Student: The target is an SCP2 sterol-binding domain-containing protein from unclassified Caldilineaceae: MKSTTVHPVVLRLQATFQRLQEETKAMQAFGASGLVVRVRLEGHDQEILVDGRLQEVFWDPRPGRADLELHLPADLLHRILMEEASFRKSFMNGDIRSQGNVFRAMPFADLLQAARSIYQDLDARAP

The starting design is a 66-residue minibinder: SKEEEAEEEYEEFMELFEEMGREFDEREAELIKAGSEEELEEFDEESGKDFLEKQADYLQKLRELQ

This is the structural model for those sequences.
């Protein structure tokens, strides 16, 4: 049985990356890296795949290899986007598990900076 | 202070990380240009292990400060 209630933070993250996909400057800057980054949220079936080459975001689990895979709790990503934690420190401290080209994590960190205002605005404007 | 020492360790590791990334990018580009797929795979694996070793060293230093 897979009728799992999606955690509210996961829904907010999905909405954030949906709006971020529409931010042409941020997505183009990330696209210059040519990276495909997969974000796996610990304890959840959902993932976020940011395809820099297509400049698209996918939410359903997808087969295949990303250039960089990041594994972290959804609450940690929440705290990063609320500016309560640092992506850079969390990555360097090993709070985010990574596979692939780990040296390319910083273009994604830059993309997350653009996501912060979107994420915070959704809380202020949403129910 | 211990907080200042921890921040210095982070900054040093971040500087090393950035240097390793520049070296990785340069070498990767050379291997791609040469068409050296087997060497590229080996280099990618070795670089990942090197990062993890450096991260472990950094984390141990932080534990010793606490």
């Amino acid at each position: 049985m897979k009728s799992t209630t999606v955690h509210p933070v996961v829904l907010r993250l999905q909405a954030t990356f949906q709006r971020l996909q529409e931010e042409t400057k941020a997505m183009q800057a990330f696209g210059a890296s040519g990276l495909v980054v997969r974000v796996r949220l610990e304890g959840h079936d959902q993932e976020i795949l940011v395809d820099g080459r297509l400049q698209e975001v996918f939410w359903d689990p997808r087969p295949g290899r990303a250039d960089l895979e990041l594994h972290l709790p959804a609450d940690l990503l929440h705290r990063i986007l609320m500016e309560e934690a640092s992506f850079r420190k969390s990555f360097m401290n090993g709070d985010i598990r990574s596979q692939g080209n780990v040296f390319r994590a910083m273009p994604f960190a830059d993309l997350l900076q653009a996501a912060r205002s979107i994420y915070q605005d959704l809380d202020a404007r949403a129910p | 202070s211990k907080e200042e020492e921890a921040e210095e360790e982070y900054e040093e590791f971040m500087e090393l990380f950035e240097e390793m990334g520049r070296e990785f990018d340069e070498r990767e580009a050379e291997l791609i240009k040469a068409g050296s797929e087997e060497e590229l795979e080996e280099f990618d694996e070795e670089s990942g292990k090197d990062f993890l070793e450096k991260q472990a060293d950094y984390l141990q230093k932080l534990r010793e400060l606490q």

Where do they meet?

Tutor: The structures and binding effects we discuss are all computed predictions, not measurements. The site centers on the target's hydrophobic F91, M92, V102, F103 and M106, bordered by basic R65, R88, K89 and R104. Binder helix 1 lays Y10, F13, M14, F17, M20 and F24 across it, while helix 2 contributes F51, Q55, Y58 and L59. Any residue we name from 65 upward is the target's; the rest are the binder's.

Student: What does F17Y do?

Tutor: F17Y is predicted to boost binding. The ring still sits against target F91, M92, V102, F103 and M106, and its new hydroxyl hydrogen-bonds to the backbone of V102 and F103. The gain probably comes from satisfying polar backbone groups without giving up hydrophobic contact. This design becomes the template, the basis for further mutations.

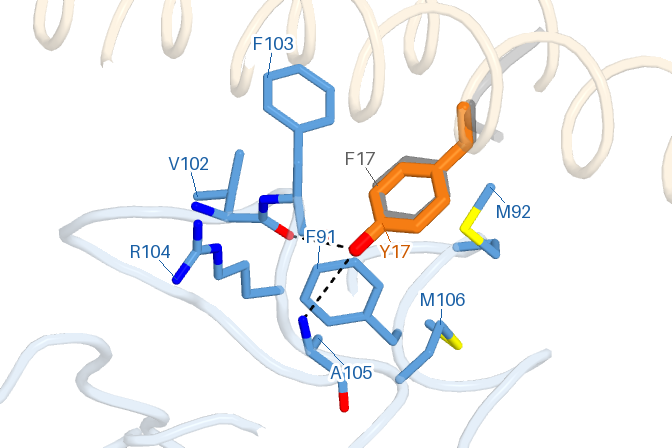
F17Y amid target F91, M92, V102, F103 and M106, with the old side chain gray, the new one orange and target residues blue. Each close-up shows one of several predicted models, with close polar atoms joined by dashes; only those that persist from model to model count as bonds in the text.

Student: What about E7Q with F13I?

Tutor: That design is predicted to bind far worse. In the template, E7 forms a salt bridge with target K89, and F13 rests on M92. The variant cannot be placed reliably, so its contacts are unknown. Losing the charge, the ring or both may be responsible.

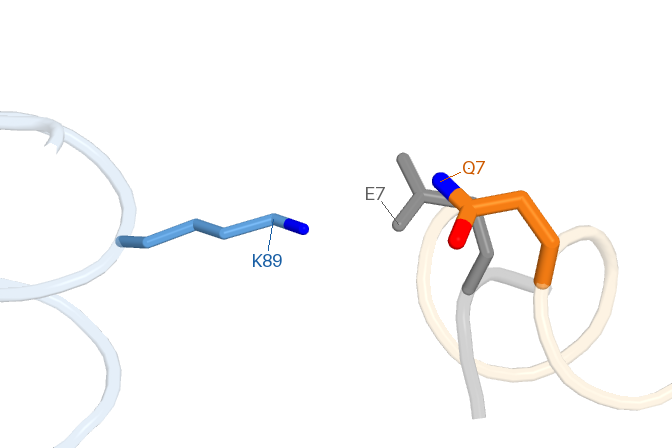
E7Q near target K89, with the variant superimposed on the template's pose.

Student: And M14Y with G48R?

Tutor: Predicted binding is improved. Y14 keeps methionine's contacts with target M92 and M106 and also reaches R88, which now hydrogen-bonds to binder Y10. On helix 2, R48 lies against Q99 and V102, where glycine makes no lasting contact. Either mutation could supply the gain, and both enter the template.

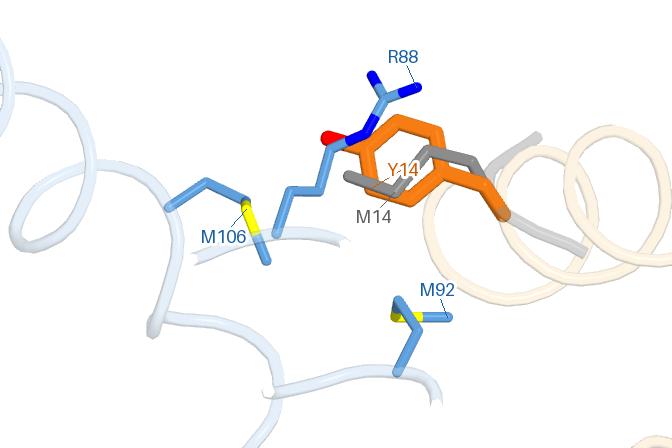
M14Y beside target R88, M92 and M106.

Student: How do Y14W and E28Q fare?

Tutor: Predicted binding is essentially unchanged. Tryptophan meets target R88, M92 and M106 just as tyrosine does. E28 only grazes N101 and R104, and Q28 grazes N101, so little seems to be at stake there. The template keeps Y14 and E28.

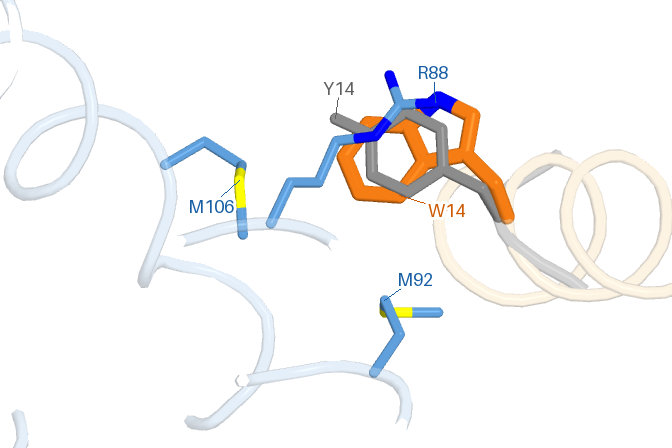
Y14W beside target R88, M92 and M106.

Student: What happens with Y10F and Y17W?

Tutor: Together they are predicted to diminish binding greatly. F10 stays against target R88, K89 and M92 but cannot hydrogen-bond to R88. W17 retains the backbone bond to V102 and loses the one to F103, and neither it nor binder R48 now packs against V102. The larger ring may fit poorly, though the pair does not isolate it.

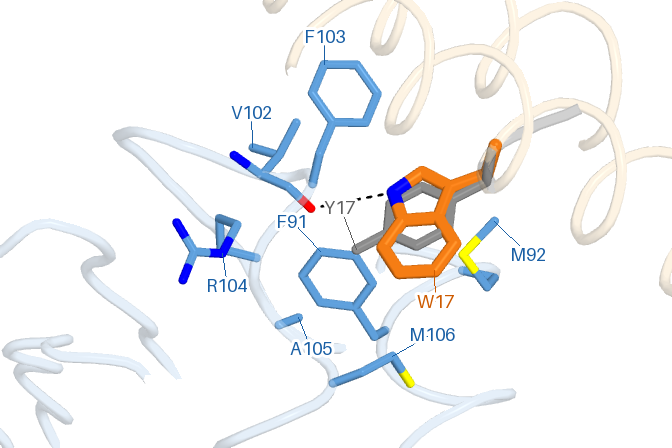
Y17W amid target F91, M92, V102, F103 and M106.

Student: What about F13R with M20I?

Tutor: Predicted binding is sharply reduced. The template's F13 and M20 cover target M92 and F103, respectively. No trustworthy pose emerges for the variant, so we can only suspect that a charge near M92, or a shorter, branched side chain near F103, suits this greasy surface poorly.

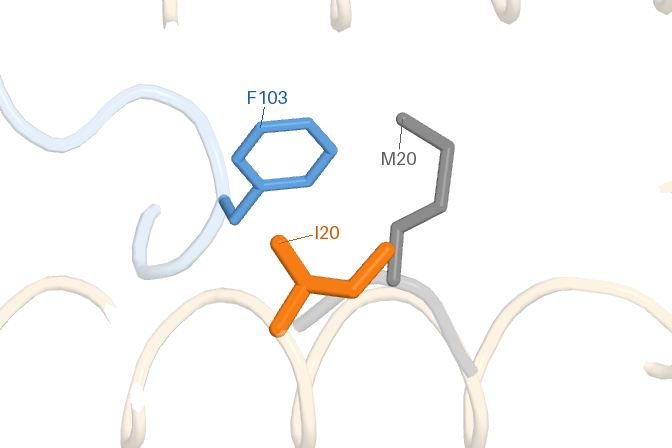
M20I next to target F103.

Student: And E7I with Y58N?

Tutor: This design is predicted to bind much worse. I7 gives up the salt bridge to target K89, and position 58 leaves N93 to hydrogen-bond with R88. The whole binder shifts, gaining contacts at G100, N101 and M106 while its Y10 loses its hold on K89 and M92. The original residues may help keep the helices in register.

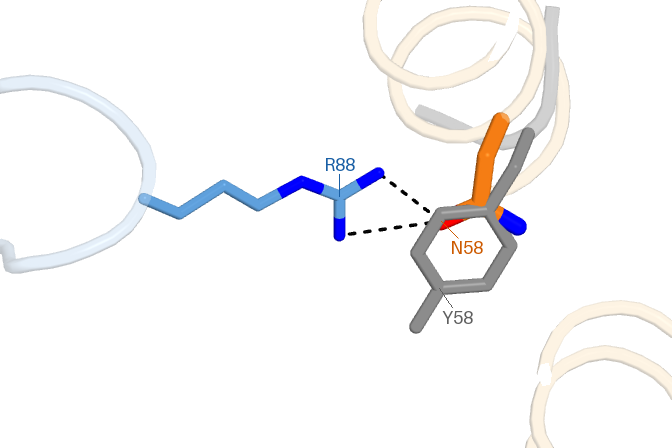
Y58N near target R88, with the old binder superimposed on the new pose.

Student: How does Y10F do alongside Y14E?

Tutor: Predicted binding is reduced. E14 forms a salt bridge with target R88 but abandons M92 and M106, while F10 keeps K89 and M92 and loses R88. A new charge pair apparently cannot repay the lost contacts, so the template stands.

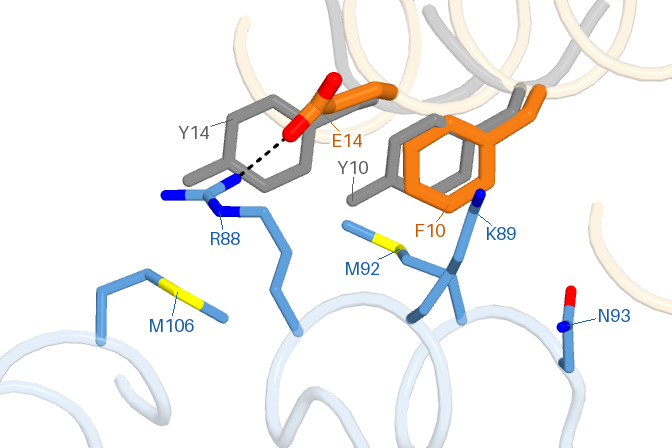
Y10F and Y14E near target R88, K89, M92 and M106.

Student: What do Y17L and E28Y do?

Tutor: They are predicted to diminish binding severely. L17 reaches only target M92 and F103, losing F91, V102, M106 and the backbone hydrogen bonds. Position 28 stays peripheral, with tyrosine just brushing D67. An underfilled center is therefore the likelier cause.

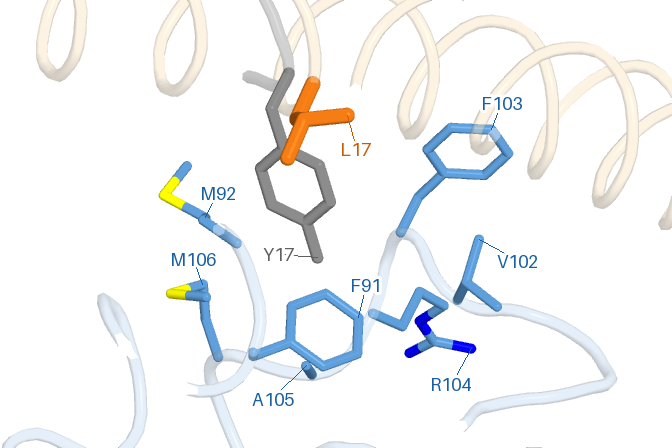
Y17L amid target F91, M92, V102, F103 and M106.

Student: What about Y10F with D44L?

Tutor: This design is predicted to bind better. F10 loses the hydrogen bond to target R88 but still lies against R88, K89 and M92. Position 44, on helix 2, trades a salt bridge with R65 for packing against the loop at G100 and N101. That added coverage plausibly drives the gain, although D44L is not tested alone. Both mutations join the template. Notice that Y10F also appears in designs with reduced predicted binding, so a pair's outcome is no verdict on each member.

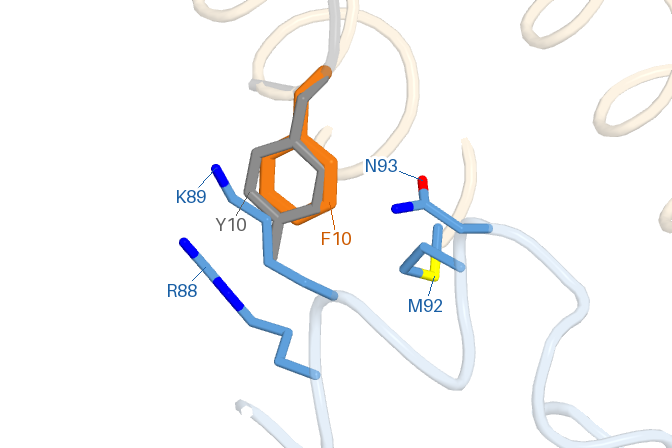
Y10F beside target R88, K89, M92 and N93.

Student: And R48K with F51L?

Tutor: The pair is predicted to diminish binding. K48 holds target V102 but lets go of Q99. F51 spans F91, M92, V102 and F103, whereas leucine reaches only F103. Binder Q55 also loses its bond to the F91 backbone. Charge and hydrophobicity are conserved, which suggests that size and shape matter here.

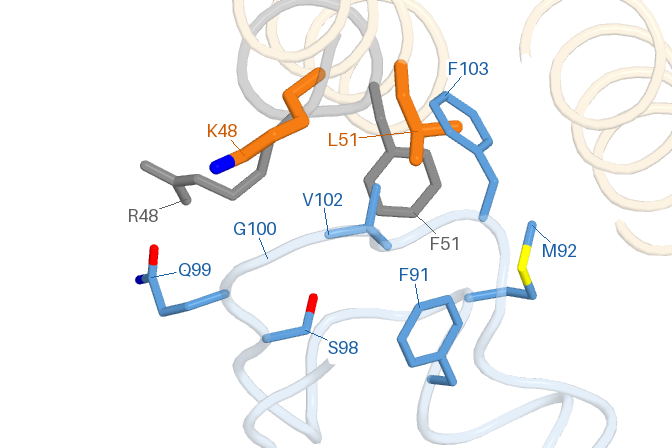
F51L and R48K near target F91, M92, Q99, V102 and F103.

Student: What does Y14M do by itself?

Tutor: It leaves predicted binding about the same. Methionine drops the contact with target R88 but keeps M92 and M106, and binder Y17 gains a backbone hydrogen bond to A105. This reversal hints that G48R supplies most of the earlier gain shared with M14Y. The template retains Y14.

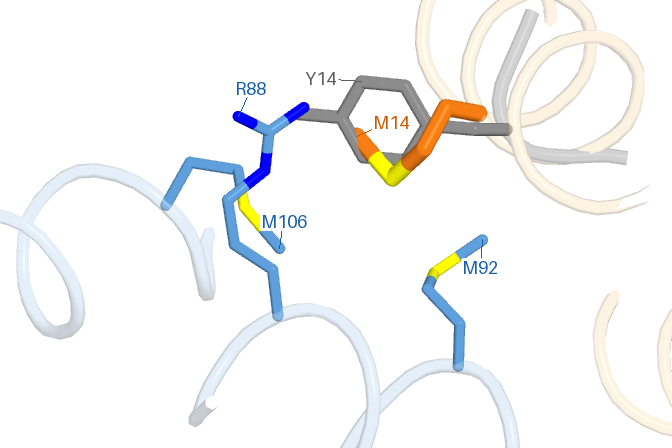
Y14M beside target R88, M92 and M106.

Student: How about E11K with F13Y?

Tutor: Predicted binding is greatly reduced. The template's E11 pairs with target R88, while lysine finds no stable partner and may be repelled. Y13 only skims M92, against which phenylalanine packs. A hydroxyl may be unwelcome at position 13, but its effect cannot be separated from the charge reversal.

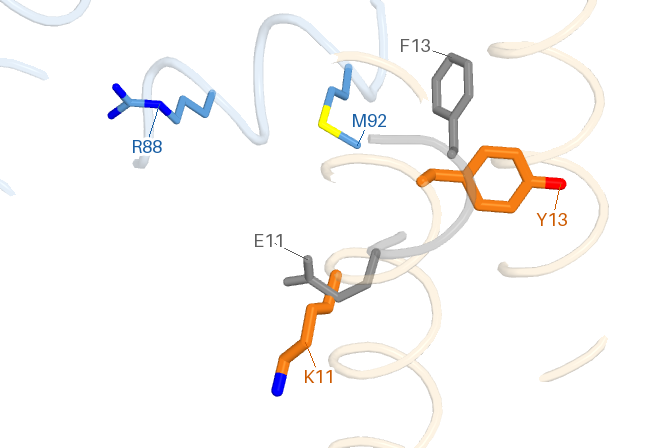
F13Y and E11K near target R88 and M92.

Student: What happens with Y17N and E41N?

Tutor: The design is predicted to bind far worse. N17 touches only target M92 and F103 and, though polar, makes no backbone hydrogen bond, presumably for lack of reach. N41 replaces a salt bridge to R65 with a glancing contact, and binder L44 comes away from G100 and N101.

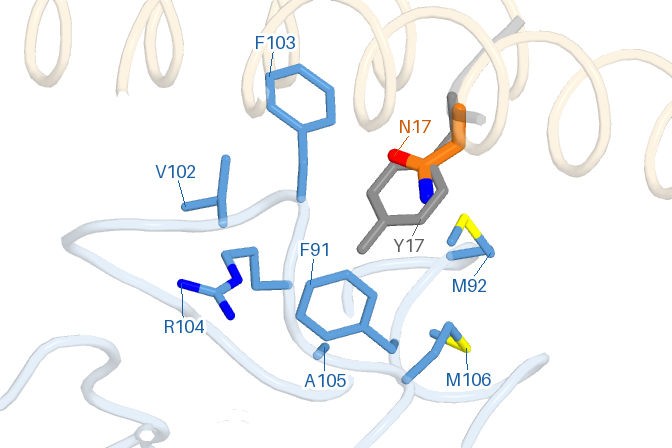
Y17N amid target F91, M92, V102, F103 and M106.

Student: And Y17V with M20V?

Tutor: Predicted binding is strongly reduced. V20 still meets target F103, as methionine does, but V17 loses F91, V102, M106 and the backbone bond. Binder L44, R48 and F51 each shed contact too, suggesting that shrinking these helix 1 side chains also unsettles helix 2.

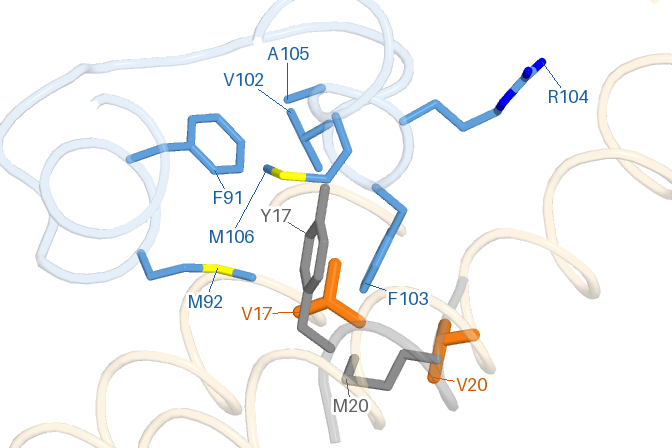
Y17V and M20V near target F91, M92, V102, F103 and M106.

Student: What do F51W and Q55K do?

Tutor: They are predicted to diminish binding substantially. W51 keeps target M92, V102 and F103 but loses F91. Q55 hydrogen-bonds to the backbone of F91 and M92, whereas lysine merely leans on G94. Both mutations thus seem to loosen the grip around F91, and binder D25 loses its salt bridge to R104.

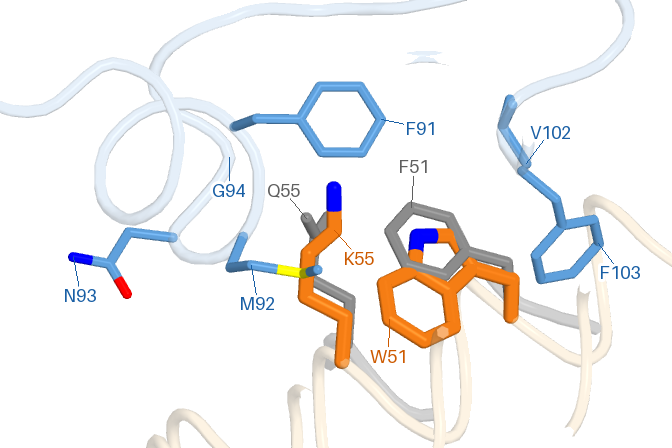
F51W and Q55K near target F91, M92, G94, V102 and F103.

Student: How do L44N and R48L fare?

Tutor: That design is predicted to bind worse. N44 no longer settles against target G100 and N101, and L48 keeps V102 without reaching Q99. The salt bridge from binder E41 to R65 also disappears. This fits the idea that covering Q99 through V102 is useful.

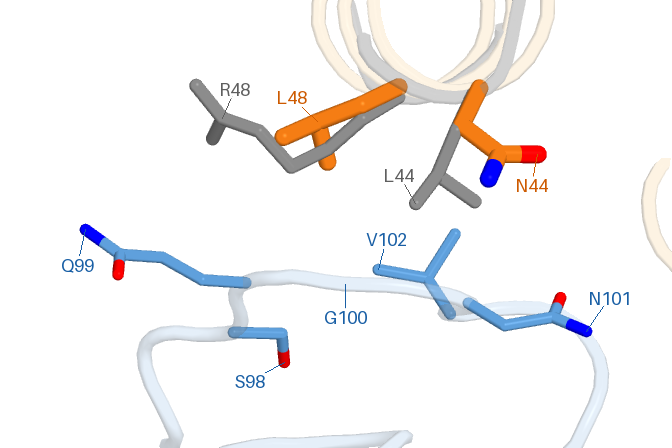
R48L and L44N beside target Q99, G100, N101 and V102.

Student: What about F13L with R48I?

Tutor: Predicted binding is reduced by a wide margin. L13 still contacts target M92, but I48 only brushes G100, V102 and F103, in place of arginine's packing against Q99 and V102. Binder F24 and L44 lose loop contacts as well. The contacts do not reveal how much losing the F13 ring adds.

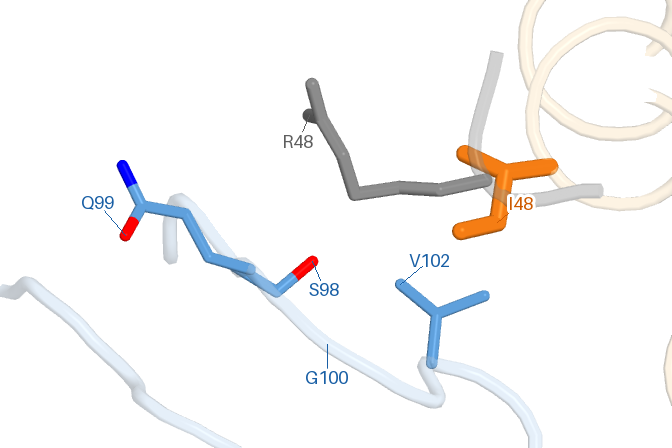
R48I beside target S98, Q99, G100 and V102.

Student: And Y17W with M20Y?

Tutor: This design is predicted to bind much worse. W17 loses both packing and backbone bonding at target V102. Y20 stays on F103, but binder F51 loses that contact, and D25 loses its salt bridge to R104. The bulkier rings may crowd the center.

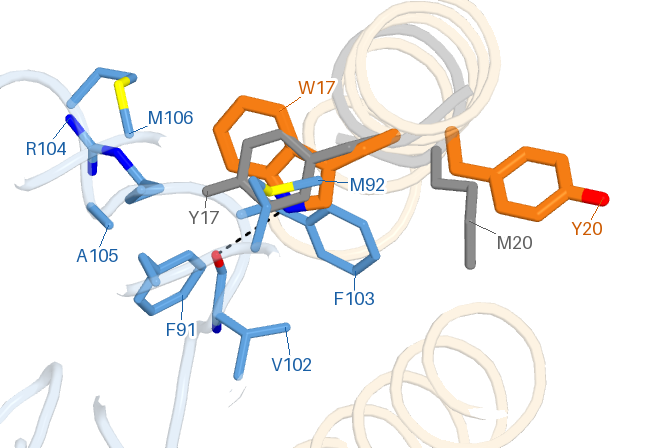
Y17W and M20Y near target F91, M92, V102, F103 and M106.

Student: Which design comes out best overall?

Tutor: The template carrying Y10F, M14Y, F17Y, D44L and G48R. It is predicted to bind far better than the start, with a confidently modelled interface. Its sequence is: SKEEEAEEEFEEFYELYEEMGREFDEREAELIKAGSEEELEEFLEESRKDFLEKQADYLQKLRELQ

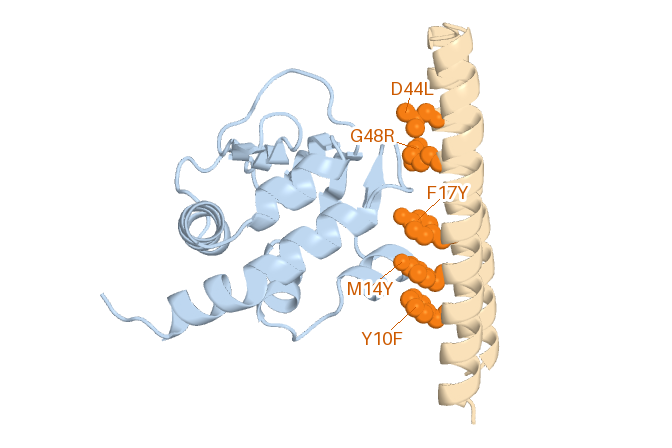
The final complex, with the target pale blue, the binder pale orange and side chains that differ from the start as orange spheres.

Student: So what does this target want from a binder?

Tutor: The predictions favor a closely fitted aromatic center over target F91, M92, V102 and F103. Binder Y17 has the clearest support, combining hydrophobic packing with a hydroxyl that reaches the backbone. Around it they favor phenylalanine at 13 and 51, methionine at 20, and L44 and R48 covering the target from Q99 to V102. Position 10 accommodates phenylalanine or tyrosine, and 14 accepts methionine, tyrosine or tryptophan, all of which cover M92 and M106.

At the rim, the favored design sets acidic E7, E11, D25 and E41 against target K89, R88, R104 and R65, respectively, with hydrogen bonds from Q55 to the backbone and from Y58 to N93. Most of this evidence comes from paired mutations, but the predictions argue against small residues or tryptophan at 17, replacing F13 or F51, shortening R48, and removing or reversing the charges in those salt bridges.